User: The target is a thioesterase domain-containing protein.

Target sequence: MNPQQMTGLEIMQAFQKGLVPAPGIAKTMGMDEVAEVEYGRVIFVATADERHSNPLGGVHGGFAATVLDSVTGCATHTVLTAGEGYGTTDLAIKMCRPMPFNKKLIAEGKVINTGKNLVISEGYLRDEDGKLYAHATATNMIIRQK

Starting minibinder: SSSAESRFAEYLERAKEFPPDDEFNQALHAVIIYEKIKEAKKNGDLYDNGIKALEYLRDRIKSEEYRKAIAKMLDDILEDDD

Computed backbone of the complex, before any changes:
């Protein structure tokens, strides 16, 4: 078996188990942990800190956008078969509450539809009390190589 | 057992085919080898070529994070041997 024979779910499970180091964006943007991996659903733990400040002293909107792009992309990955990749073609973010610094946040990505060539997903960024801070919808194109 | 070693030898040869800068796929290849070594240990099969394949990938990869991940796989295998 080779890497091209691993399913997307198996690849994401390798990340969850710590067998593959997280990509650099995870460290840079405070994505601390892949907490859950299921077919069509992924949970991250993420925390904003001073690195993510905007010019006015709040958390930059790019923090939520990056976290939700990542968690919806990873949820998409879990439904892909071996040899399939993906690329985000659309990401729409709604900021629902001011983003807190230094607070544990739970990012959830969920696939809501899988077509022949497109995967549609949603993302939720909540605190541990269930308060919603940001929401995303994402469209990913399935990339097949033969 | 001998078919397991033949499969591990194929994994080693495949490891040489990755572009040097495709470190992610090399790391995934190491995960595959690691999981197959764990299966081989459970079945009482030989896996010497699997160890060689992991060592080859560890030594070839430039990223310290990927090298550390593979080194941890090797350490885990050796601890289970004792």

Advisor: The structures and changes in binding described here are all predicted, and none is measured.

User: The binder's Asn25, in helix 2, only grazes the target's Pro3. What does N25L do?

Advisor: The mutant ranks far lower than the parent sequence, the best design so far, and has no reliable binding pose. Such a faint contact does not explain so large a drop.

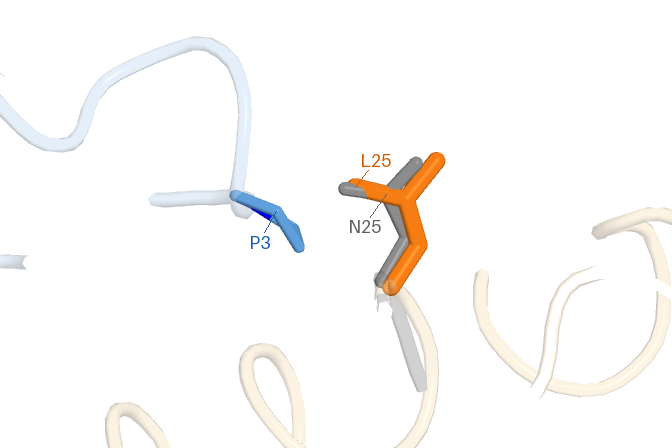
N25L laid onto the parent's pose near the target's Pro3, with the old side chain gray, the new one orange and target residues blue. In every panel, a dashed line is a polar contact in that particular model; the description keeps to bonds found in a majority of the models.

User: What about H29Y+V31I? In the same helix, His29 rests on the target's Pro3, and Val31 on its Ala14 and Leu19.

Advisor: This pair ranks far lower, with no dependable pose. Both side chains grow, so crowding is plausible, but either could be responsible.

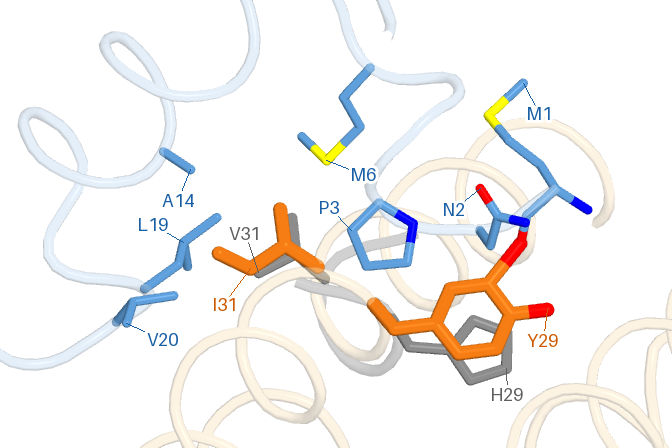
H29Y+V31I near the target's Pro3, Met6, Ala14 and Leu19.

User: In binder helix 4, Tyr66 lies against the target's Pro21. How does Y66N fare?

Advisor: It ranks far lower, and its placement becomes uncertain. Aromatic rings stack well on proline, and a small amide probably cannot replace that surface.

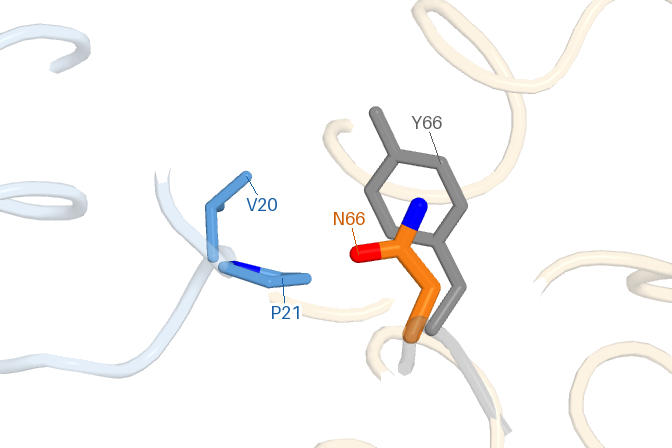
Y66N laid onto the parent's pose by the target's Val20 and Pro21.

User: And Y11W, in helix 1, where the tyrosine contacts the target's Met1?

Advisor: The ranking falls far below the parent's, and no trustworthy complex emerges. Tryptophan may fit this position poorly, though one contact with the target's tip offers little explanation.

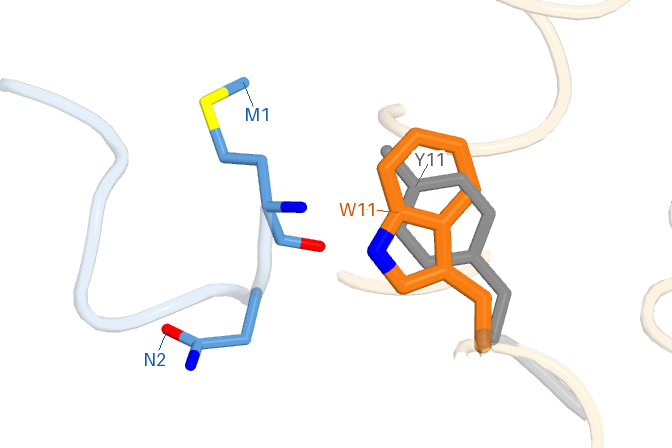
Y11W laid onto the parent's pose by the target's Met1 and Asn2.

User: Binder Ala69, in helix 4, brushes the target's Leu19 and Pro21. What happens with A69L?

Advisor: It ranks far lower, without a credible pose. The helix may sit too close to that target loop to accommodate leucine.

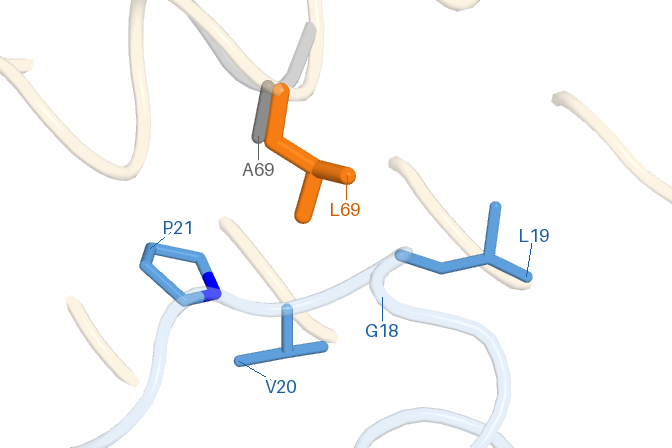
A69L laid onto the parent's pose along the target's Gly18 to Pro21.

User: Nearby, binder Glu65 leans on the target's Pro21. How about E65W?

Advisor: Far lower, with the docking unresolved. A ring might seem suited to proline, but this spot may favor a flexible, polar side chain.

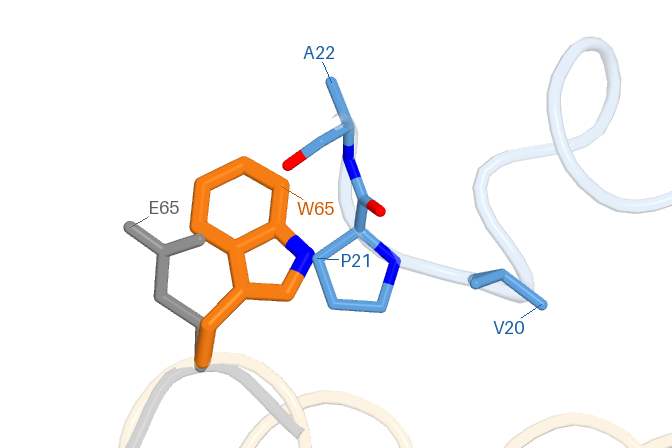
E65W laid onto the parent's pose by the target's Val20, Pro21 and Ala22.

User: Ile32, in binder helix 2, touches the target's Met1, Asn2, Pro3 and Met6. What does I32L do?

Advisor: This mutant ranks higher and becomes the parent sequence. Leu32 sits against the target's Gln5 and Met6. Binder Arg14 leaves the target's Asn2 to lie on Pro3 and Gln5, hydrogen bonding to the latter. Binder Phe24 gives up the target's Val20, and binder Leu28 gives up Pro3. Moving the side chain's branch away from the backbone probably lets the target's N-terminal loop settle more favorably.

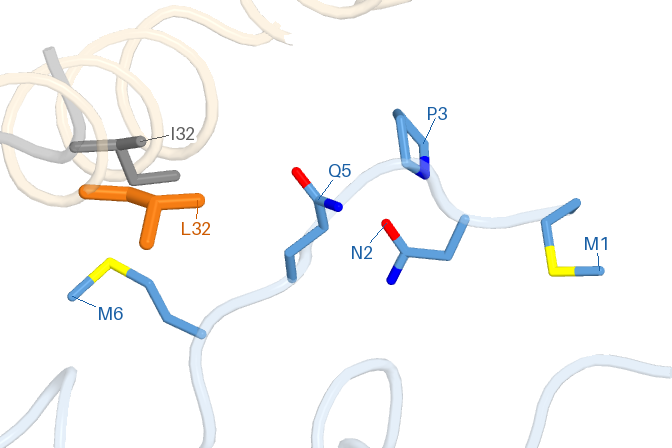
I32L among the target's Met1, Asn2, Pro3, Gln5 and Met6.

User: Binder Glu17, in helix 1, now contacts the target's Pro3, while Ala27, in helix 2, skims its Val20. What of E17P+A27Y?

Advisor: Together they rank far lower and leave no convincing pose. Proline could disrupt the helix, or the rigid tyrosine ring could clash, and the pair cannot distinguish these.

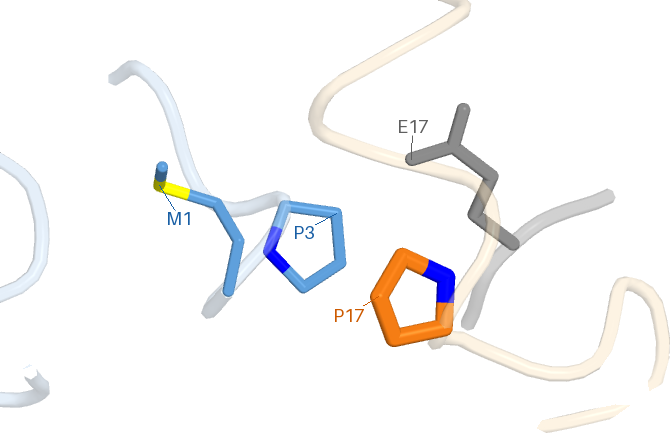
E17P laid onto the parent's pose near the target's Met1 and Pro3.

User: And F18Y+N25T? The binder's loop residue Phe18 covers the target's Pro3 and Gln4, and Asn25 now hydrogen bonds to that Gln4.

Advisor: The ranking is far lower, and the binding mode is unclear. The shorter threonine may miss the hydrogen bond, or the added hydroxyl on residue 18 may fit badly.

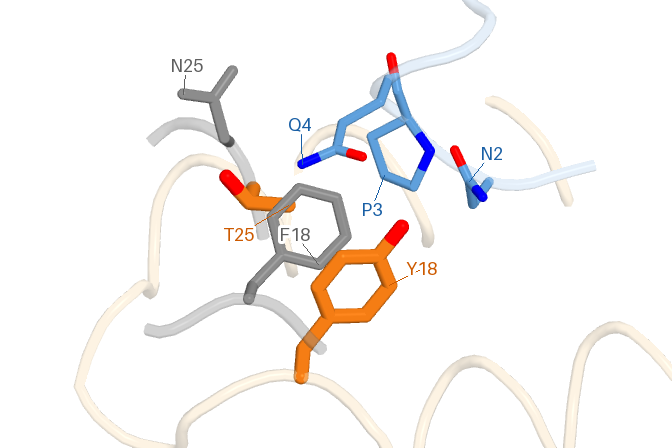
F18Y+N25T beside the target's Asn2, Pro3 and Gln4.

User: F18E+E55R replaces that same ring over Pro3 and Gln4, along with a helix 3 glutamate that has no lasting target contact. Where does it land?

Advisor: It lands far lower. Neither new residue holds onto the target, and binder Arg14 loses Pro3 and Gln5, although binder Phe24 picks up Val20, and Asn25 and Leu28 pick up Pro3. Swapping a nonpolar cover for a charge is the likelier cause, but it is not isolated.

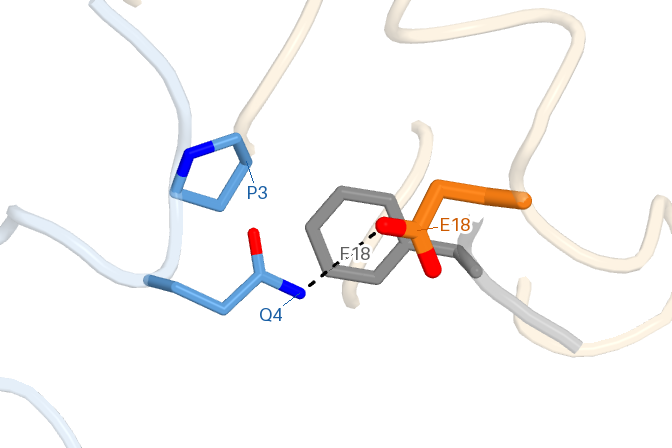
F18E beside the target's Pro3 and Gln4.

User: What about F18E+E65F? Phe18 covers the target's Pro3 and Gln4, and Glu65 now adds a salt bridge with the target's Lys27 to its Pro21 contact.

Advisor: This ranks far lower, with no settled pose. The edits change both ends of the interface, so either might account for it.

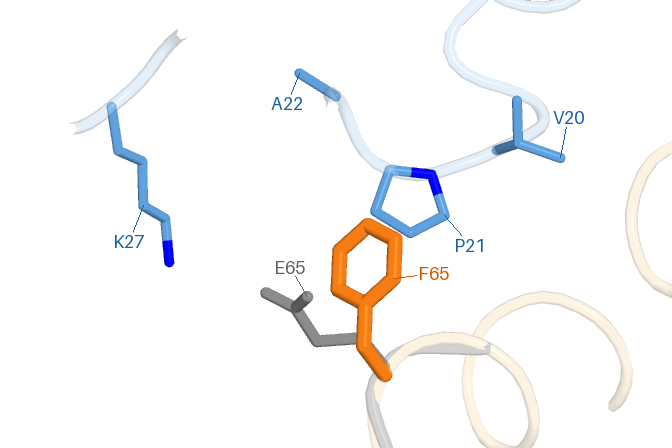
E65F laid onto the parent's pose near the target's Pro21 and Lys27.

User: And E65F alone, replacing that partner of Pro21 and Lys27?

Advisor: It also ranks far lower and lacks a reliable pose, so this edit is enough to do the damage. Phenylalanine cannot pair with lysine. Since tryptophan ranks poorly in a parent without that bridge, the ring itself is probably unwelcome too.

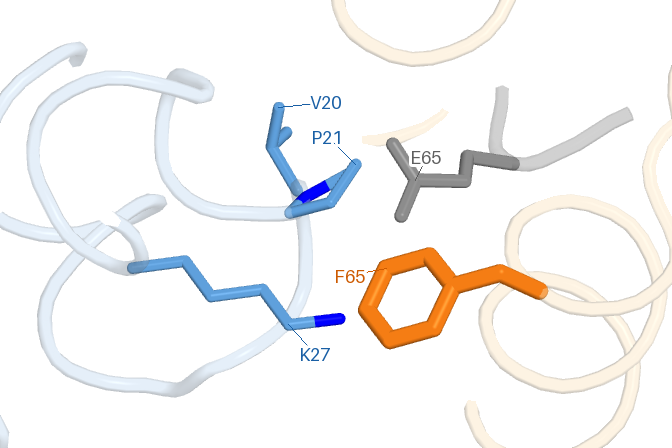
E65F beside the target's Val20, Pro21 and Lys27.

User: Binder Tyr11 now just reaches the target's Gln5, and Asn25 hydrogen bonds to its Gln4. How does Y11H+N25M do?

Advisor: It falls far lower, and no clear pose results. Methionine lacks the amide for that bond, and every mutant that replaces Asn25 ranks poorly, but Y11H may contribute.

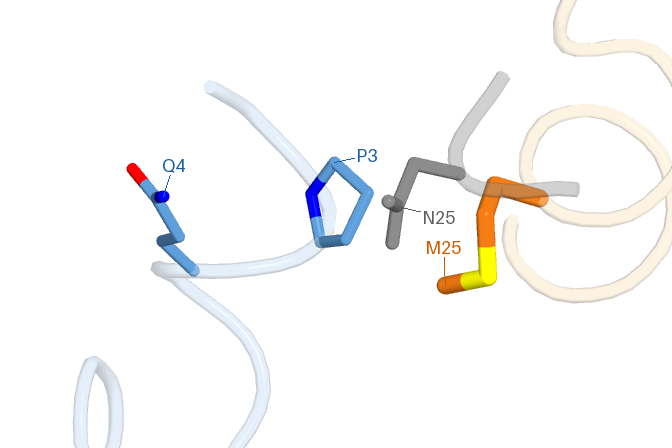
N25M beside the target's Pro3 and Gln4.

User: What does V31I do by itself? Binder Val31 nestles among the target's Met6, Ala14 and Leu19.

Advisor: The mutant ranks far lower, its position on the target uncertain. A single extra methylene does this, suggesting a tight hydrophobic site. It could also explain the result for H29Y+V31I.

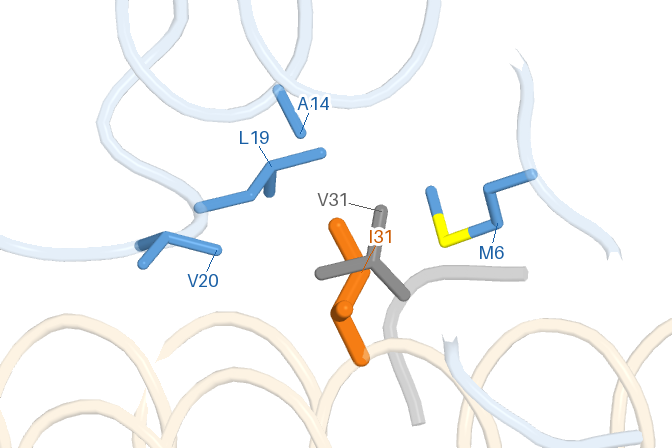
V31I among the target's Met6, Ala14, Leu19 and Val20.

User: Consider A27M+M73H. Binder Ala27 skims the target's Val20, and Met73, in helix 4, rests on its Leu19.

Advisor: The pair ranks higher, and both edits join I32L in the parent sequence. His73 keeps the Leu19 contact and adds a hydrogen bond to its backbone, while Met27 lightly touches the target's Leu19, Val20 and Pro21. Binder Glu35 gains Leu19 and Ala69 gains Pro21, though Val31 loses Ala14. The new bond plausibly anchors the target loop, but neither edit can be credited alone.

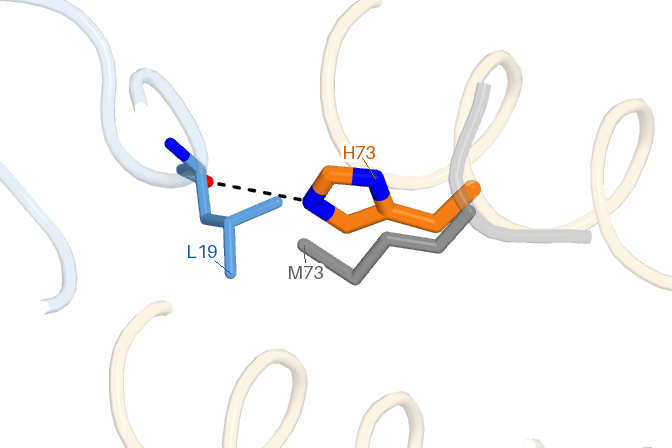
M73H beside the target's Leu19.

User: Binder Tyr66 still lies on the target's Pro21. What about Y66A?

Advisor: It ranks far lower. Alanine hardly reaches Pro21, binder Glu35 loses the target's Leu19, and Arg14 loses its hydrogen bond to Gln5. As with asparagine, the missing ring seems to matter, perhaps because it steadies the whole pose.

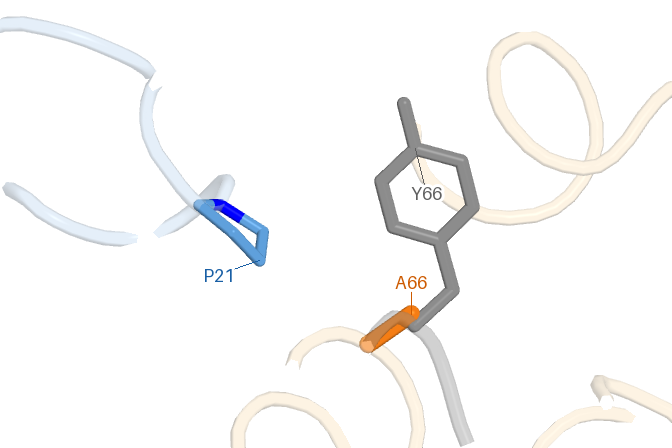
Y66A beside the target's Pro21.

User: Binder His29 now makes only glancing contact with the target's Gln5. What happens with H29F?

Advisor: The ranking is lower. Phe29 makes no lasting target contact, and binder Arg14 loses both Pro3 and Gln5. The smaller, polar histidine may help keep that target loop in place.

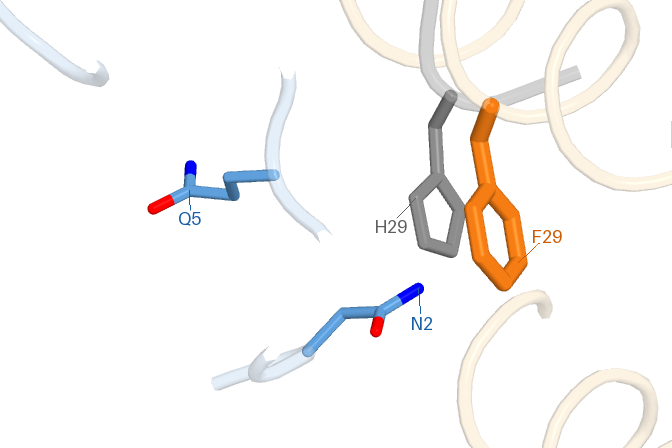
H29F near the target's Asn2 and Gln5.

User: How about E5D+F18I? Binder Glu5, in helix 1, has no regular target contact, and Phe18 covers the target's Pro3 and Gln4.

Advisor: This one ranks lower. Asp5 stays clear of the target, Ile18 keeps only Pro3, and binder Arg14 loses its hydrogen bond to Gln5. Isoleucine probably covers less of the loop than a flat ring, although E5D could play a part.

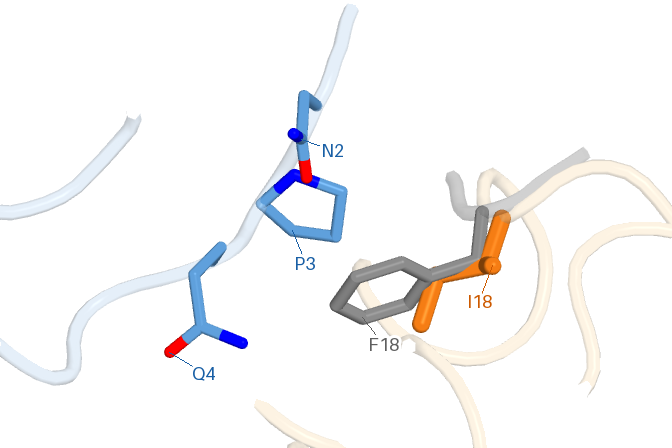
F18I beside the target's Asn2, Pro3 and Gln4.

User: And R14M+E65R? Binder Arg14 lies on the target's Pro3 and hydrogen bonds to its Gln5, while Glu65 engages Pro21 and Lys27.

Advisor: It ranks lower. Met14 retains only Pro3. Arg65 keeps Pro21 and hydrogen bonds to the backbone of the target's Ala22, but cannot pair with Lys27. Binder Met27 settles on Pro21, Leu32 loses Met6, and Glu35 loses a salt bridge with the target's Lys17. The lost polar contacts probably outweigh the gains, though the two edits cannot be separated.

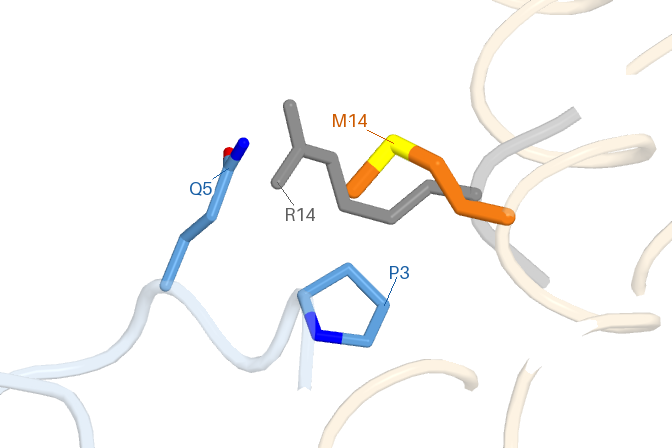
R14M beside the target's Pro3 and Gln5.

User: Which design is best overall?

Advisor: The one carrying A27M+I32L+M73H. It ranks far higher than the starting design, and its interface is predicted with confidence.

Final sequence: SSSAESRFAEYLERAKEFPPDDEFNQMLHAVLIYEKIKEAKKNGDLYDNGIKALEYLRDRIKSEEYRKAIAKHLDDILEDDD

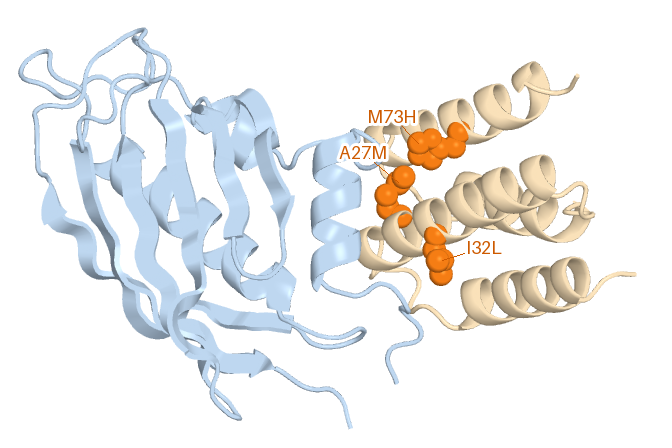
The final complex, with the target pale blue, the binder pale orange and side chains changed from the start as orange spheres.

User: What does this target want from a binder?

Advisor: The predictions favor gripping two target loops, with a close-fitting hydrophobic middle.

At the target's Pro3 to Met6, they favor binder Arg14 hydrogen bonding to Gln5, a phenylalanine at 18 over Pro3 and Gln4, and leucine at 32 against Gln5 and Met6. Polar Asn25 and His29 are best kept. In the middle, binder Leu28 meets the target's Met6 and Ile11, and Phe24 meets Phe15, though neither is varied.

At the target's Leu19 to Pro21, they favor a compact valine at binder position 31, an aromatic ring at 66, a small residue at 69, and histidine at 73 bonding to the Leu19 backbone, assessed only alongside Met27. Binder Glu35 and Glu65 supply negative charges for the target's Lys17 and Lys27.

The predictions argue against extra bulk at 11, 31 and 69, aromatic rings at 65, and shrinking Tyr66. Trading the binder's polar contacts for hydrophobic side chains also tends to rank lower.